Mutating a minibinder against a bacterial putative endonuclease

The target is a putative bacterial endonuclease, or possibly one domain of it: MSYFVYILKSLKDGGFYIGHTKNVGERLRQHNLGKVRSTRGRRPLKLIYVEEFTTRSEAFKRESFLKSPEGYFEKLRIIERFNK

The site is mostly helical. Target P69, Y72, F73 and L76 form a hydrophobic surface beside the acidic E70, while target F60 lies near the basic R56 and K67.

The starting binder has 94 residues in four helices, with a long acidic loop after the second: SKEEIRRLKREAEEVLGPALQEYYRIRKAAEGSPAARRRERRLREYEEADEDSDEDYDFFEDDVRFLEEAGQPDLAERFRAFRAAYRRLLRLLA

Nothing here is measured: the structures are predicted, and each outcome is judged from the computed interface. All mutations are in the binder, and each trial is compared with the parent sequence, the best design so far.

Trial 1 makes Y23N, E47M and L93V. Y23 grazes target E70, E47 hydrogen-bonds to target S57, and L93 rests on target L76, I79 and E80. After these mutations, predicted affinity is about level. The contacts with target S57 and I79 disappear, so neither seems essential.

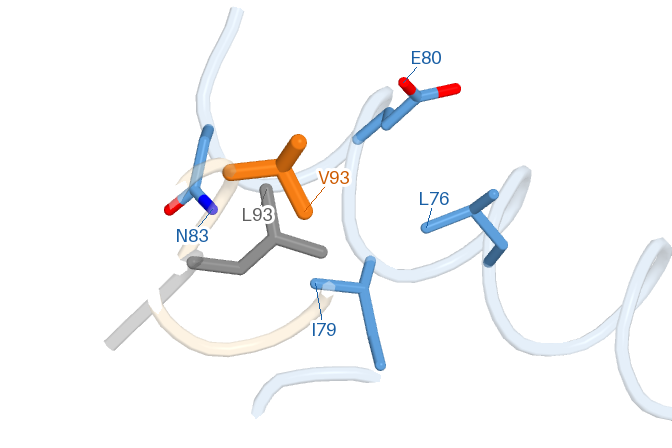
L93V by target L76, I79 and E80, with the old side chain gray, the new orange and target residues blue. Each close-up shows one of several predicted models, with close polar atoms joined by dashes; a bond that most other predictions lack is treated as absent in the text.

Trial 2 pairs A12L in helix 1 with D63P in helix 3. A12 touches target Y72, and D63 sits on target P69, close to E70. Predicted binding surpasses the parent's, and both mutations carry forward. L12 reaches target F73, while P63 stays on target P69. Added hydrophobic contact and relief of repulsion between two carboxylates could each contribute.

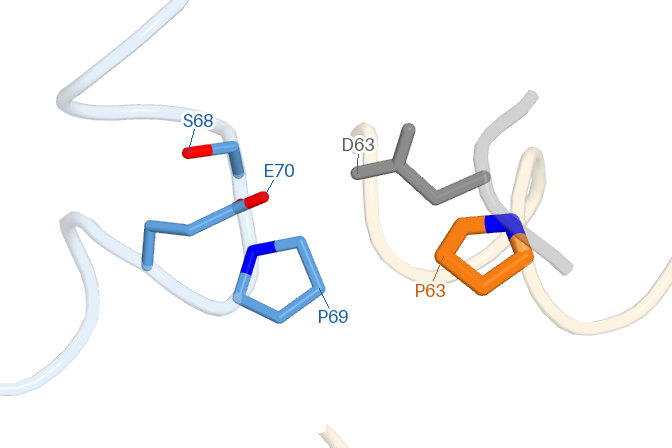
D63P beside target S68, P69 and E70.

Trial 3 makes L16W and F82R, where L16 contacts target P69 and F73, and F82 contacts target Y72 and F73. This variant is dropped, with weaker predicted binding. It cannot be placed reliably, so I can only suspect that extra bulk or charge suits this hydrophobic patch poorly.

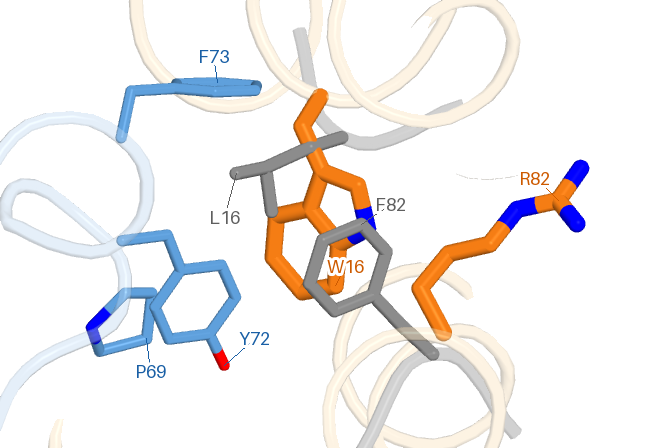
L16W and F82R with target P69, Y72 and F73.

Trial 4 combines L16F, at that same leucine, with F59A, where the ring lies along target S64, K67 and S68. The modelled complex is less stable. F16 keeps only target F73, A59 makes no lasting contact, and binder F60 leaves target P69 and Y72. Either mutation might loosen the packing.

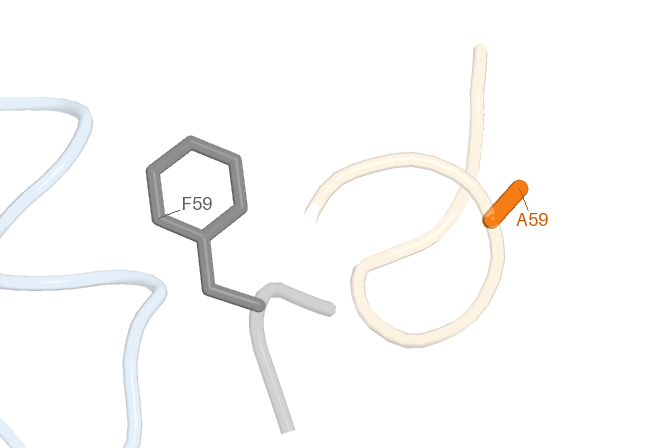
F59A, with the old binder superimposed on the new pose.

Trial 5 makes Y46L and L90N. Y46 lies against target F60 and hydrogen-bonds to target E63 and K67; L90 touches target F16. Relative to the parent, the pair is predicted to disfavor complex formation. L46 keeps the packing but cannot make those bonds, and polar N90 only brushes the target. Either loss could matter.

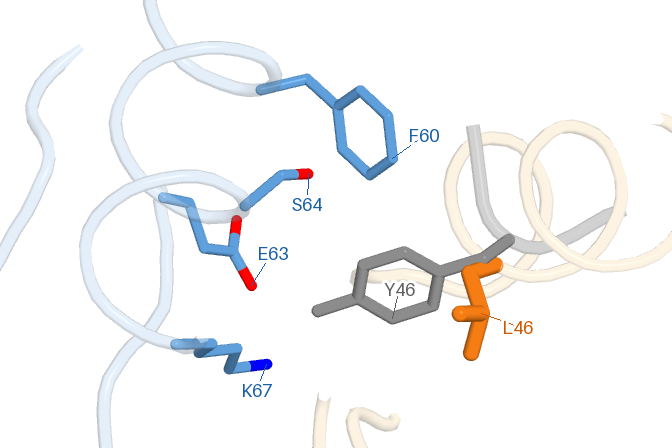
Y46L near target F60, E63 and K67.

Trial 6 makes E55R and Y86E. Loop residue E55 pairs with target R37, and Y86 in helix 4 covers target Y72 and L76. After the change, the binder is expected to lose affinity. E86 gains a salt bridge to target K75 but leaves L76, and R55 has no steady partner. Arginine facing arginine, or an acid beside hydrophobic residues, may be responsible.

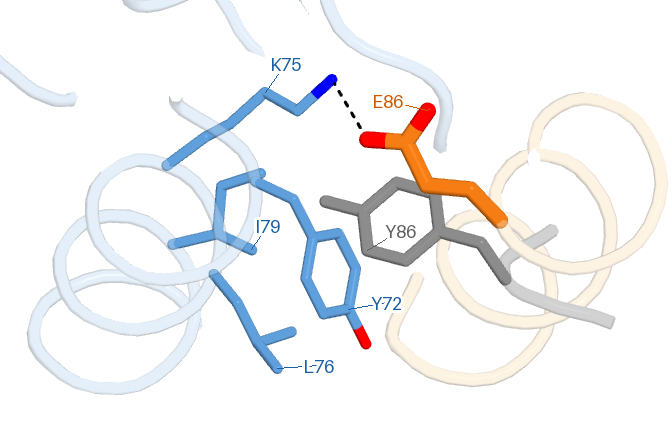
Y86E near target Y72, K75 and L76.

Trial 7 puts F59P and P63R into helix 3, where F59 spans target S64, K67 and S68, and P63 touches target P69. Computed binding far surpasses the parent's, making this the new parent sequence. R63 retains target P69 and forms a salt bridge with E70, while P59 holds target S64 and K67. Charge complementarity is a likely contributor, though proline may also suit the start of the helix.

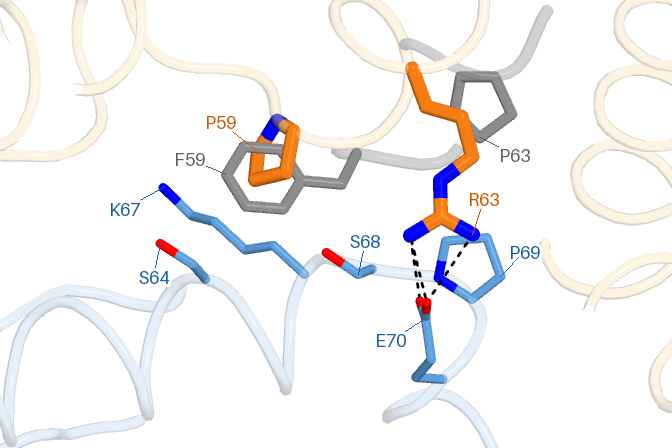
F59P and P63R with target S64, K67, P69 and E70.

Trial 8 alters the loop with S53N and Y57H. S53 has no stable partner, and Y57 touches target F60 and S64. The prediction is no gain, no loss. H57 still meets target F60 and its backbone bonds to target K67, so the smaller ring seems adequate.

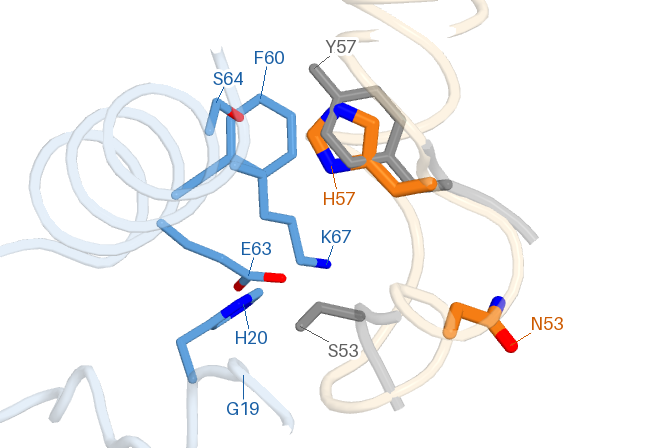
Y57H and S53N with target H20, F60, S64 and K67.

Trial 9 makes Y24N and D56E. Y24 hydrogen-bonds to target E70, whereas D56 has no lasting contact. The modelled complex is about equally stable. N24 lets go and E56 only skims the target, suggesting that the tyrosine's bond is dispensable.

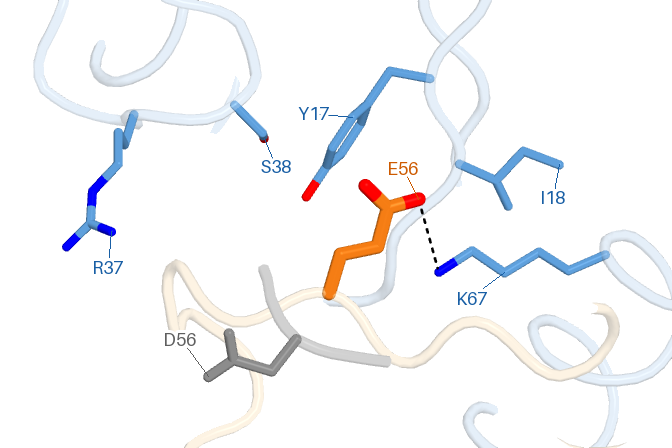
D56E near target Y17, R37 and S38.

Trial 10 combines L43Y and Y46G in helix 2 with D56P in the loop. L43 grazes target F60, Y46 rests against it, and D56 is free. These are predicted to favor complex formation, and all three join the parent sequence. Y43 takes over on target F60, and the backbone of binder E48 bonds to target R56. Position 43 may place the ring better, or P56, without a contact of its own, may stiffen the loop.

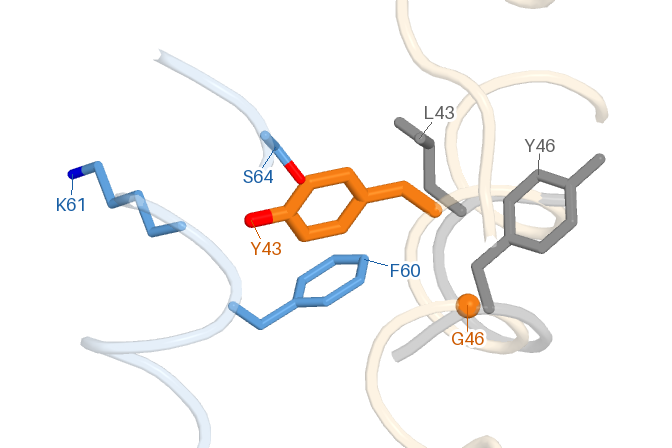
L43Y and Y46G around target F60.

Trial 11 makes D50S and A84R, where D50 brushes target R56 and A84 has no target partner. Expected affinity stays about level. Neither new side chain adds a contact, which probably explains the indifference.

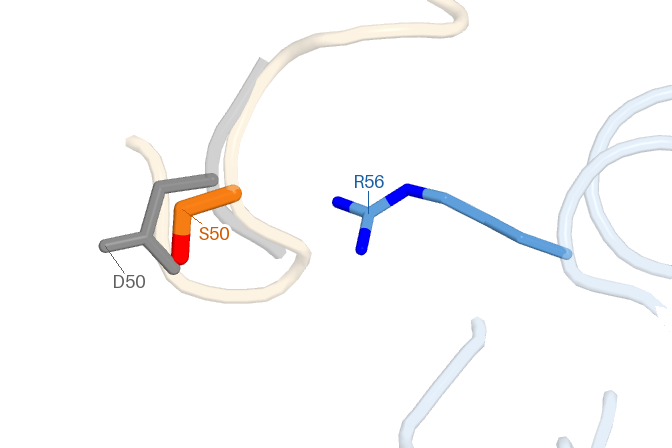
D50S beside target R56.

Trial 12 makes E55Y and L93F. E55 now lacks a steady partner, and L93 contacts target L76 and E80. Predicted binding resembles the parent's. Y55 engages target R37 and F93 adds target I79; the contacts do not explain why this brings no gain.

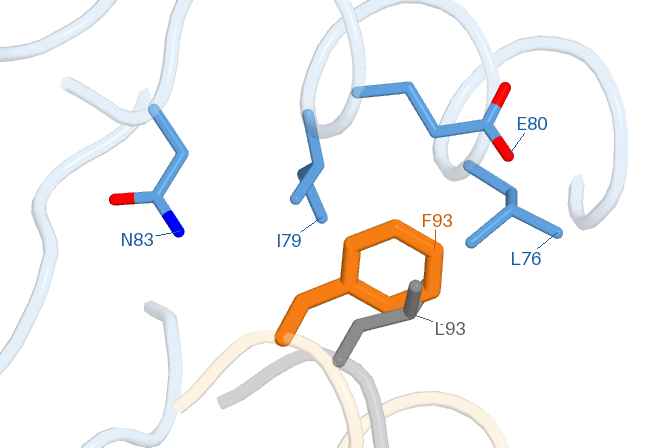
L93F with target L76, I79, E80 and N83.

Trial 13 makes Y23S, D50S and Y86G. Y23 and D50 only graze the target, but Y86 lies on target Y72 and bonds to its backbone. The computed verdict is neither gain nor loss. G86 makes a backbone hydrogen bond to target Y72, and binder L12 now touches that tyrosine, perhaps compensating for the missing ring.

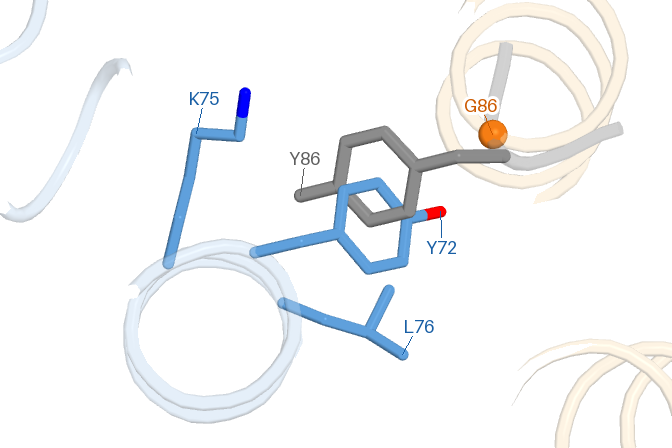
Y86G near target Y72, K75 and L76.

Trial 14 puts F79V and F82Y into helix 4, whose two phenylalanines meet target P69 and Y72 respectively. The complex is predicted to be far less stable. No trustworthy pose emerges, but a cavity left by valine or a buried hydroxyl could disturb the interface or the binder's own core.

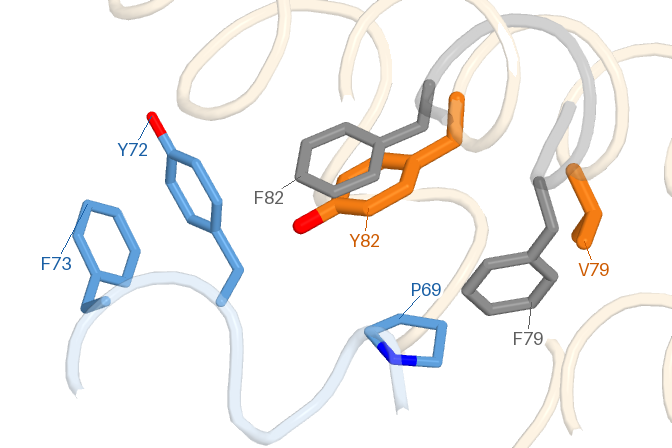
F79V and F82Y with target P69, Y72 and F73.

Trial 15 makes Y43R and Y86F, replacing the tyrosines on target F60 and Y72. In the model, complex formation seems unaffected. R43 largely gives up target F60, while F86 spreads over target Y72, K75 and L76. That packing and new loop salt bridges to target R37 and R56 may offset the loss.

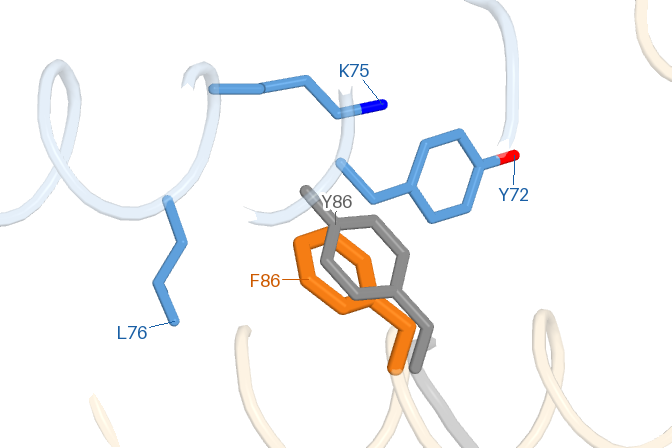
Y86F with target Y72, K75 and L76.

Trial 16 makes L20Y and D54A. L20 in helix 1 touches target E70, and D54 skims target R37. After these mutations, predicted affinity falls. Y20 still meets target E70, but binder Y24 loses it. Since that loss is tolerated in trial 9, crowding by the larger ring or the removal of a loop charge seems likelier.

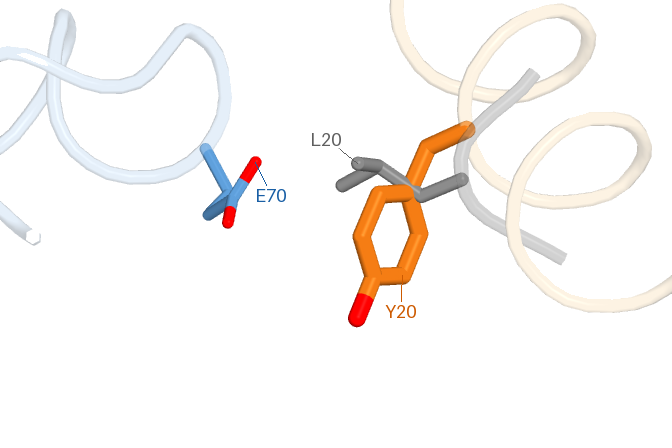
L20Y beside target E70.

Trial 17 makes Y24P and Y86R, at tyrosines bonded to target E70 and Y72 respectively. Predicted binding trails far behind the parent's. R86 stays on target Y72, but P24 has no partner, and binder L12 and L16 lose target F73 and P69 respectively. Proline probably distorts helix 1, though the arginine may share the blame.

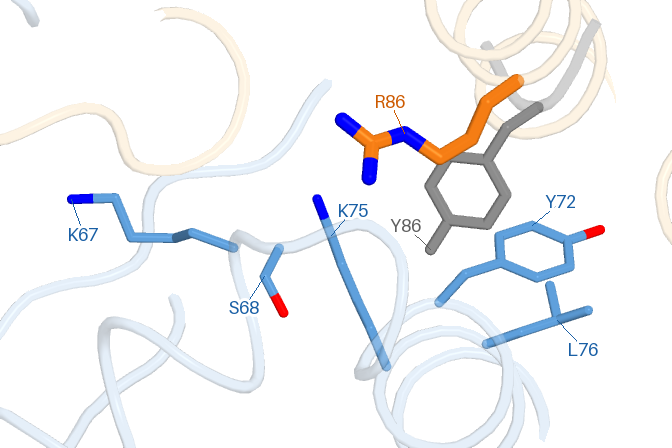
Y86R near target Y72, K75 and L76.

Trial 18 makes E47Q and D52N. E47 hydrogen-bonds to target S57, and D52 forms a salt bridge with target R27. The variant is a predicted draw. Both amides hydrogen-bond to the same partners, so the charges appear unnecessary.

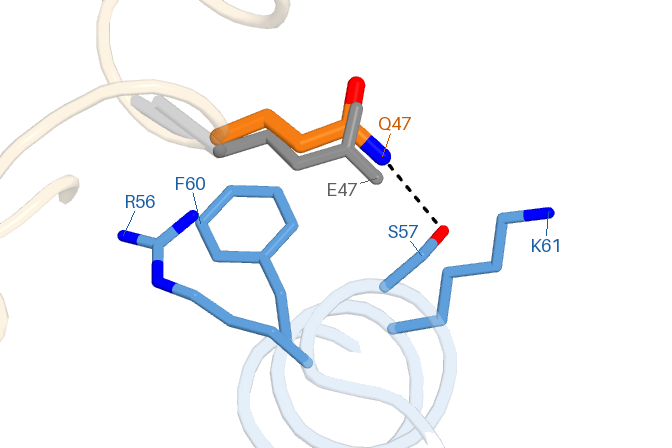
E47Q with target R56, S57 and F60.

The best design comes from trial 10 and carries A12L, L43Y, Y46G, D56P, F59P and D63R. It is predicted to bind far better than the start: SKEEIRRLKRELEEVLGPALQEYYRIRKAAEGSPAARRRERRYREGEEADEDSDEPYDPFEDRVRFLEEAGQPDLAERFRAFRAAYRRLLRLLA

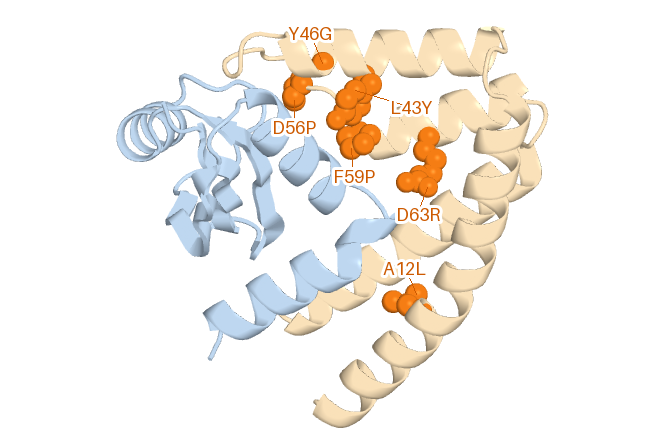
The final complex, with the target pale blue, the binder pale orange and side chains changed from the start as orange spheres.

The predictions favor a hydrophobic face over target P69, Y72, F73 and L76, built from binder leucines 12, 16 and 89 and phenylalanines 60, 79 and 82. Near target E70 they favor binder L20 and an arginine at 63 rather than an acid. Proline at 59 and an aromatic ring against target F60 complete the preferred arrangement, although every gain comes from grouped mutations, so individual credit is uncertain. Binder positions 23, 47, 50 and 93 and much of the loop look permissive, and 86 accepts glycine or phenylalanine.

With the same caution, the predictions argue against larger rings at binder 16 and 20, replacing F79 or F82, proline at 24, alanine at 59 and either charge at 86. Extra contacts at the rim appear to offer little while the central packing is intact.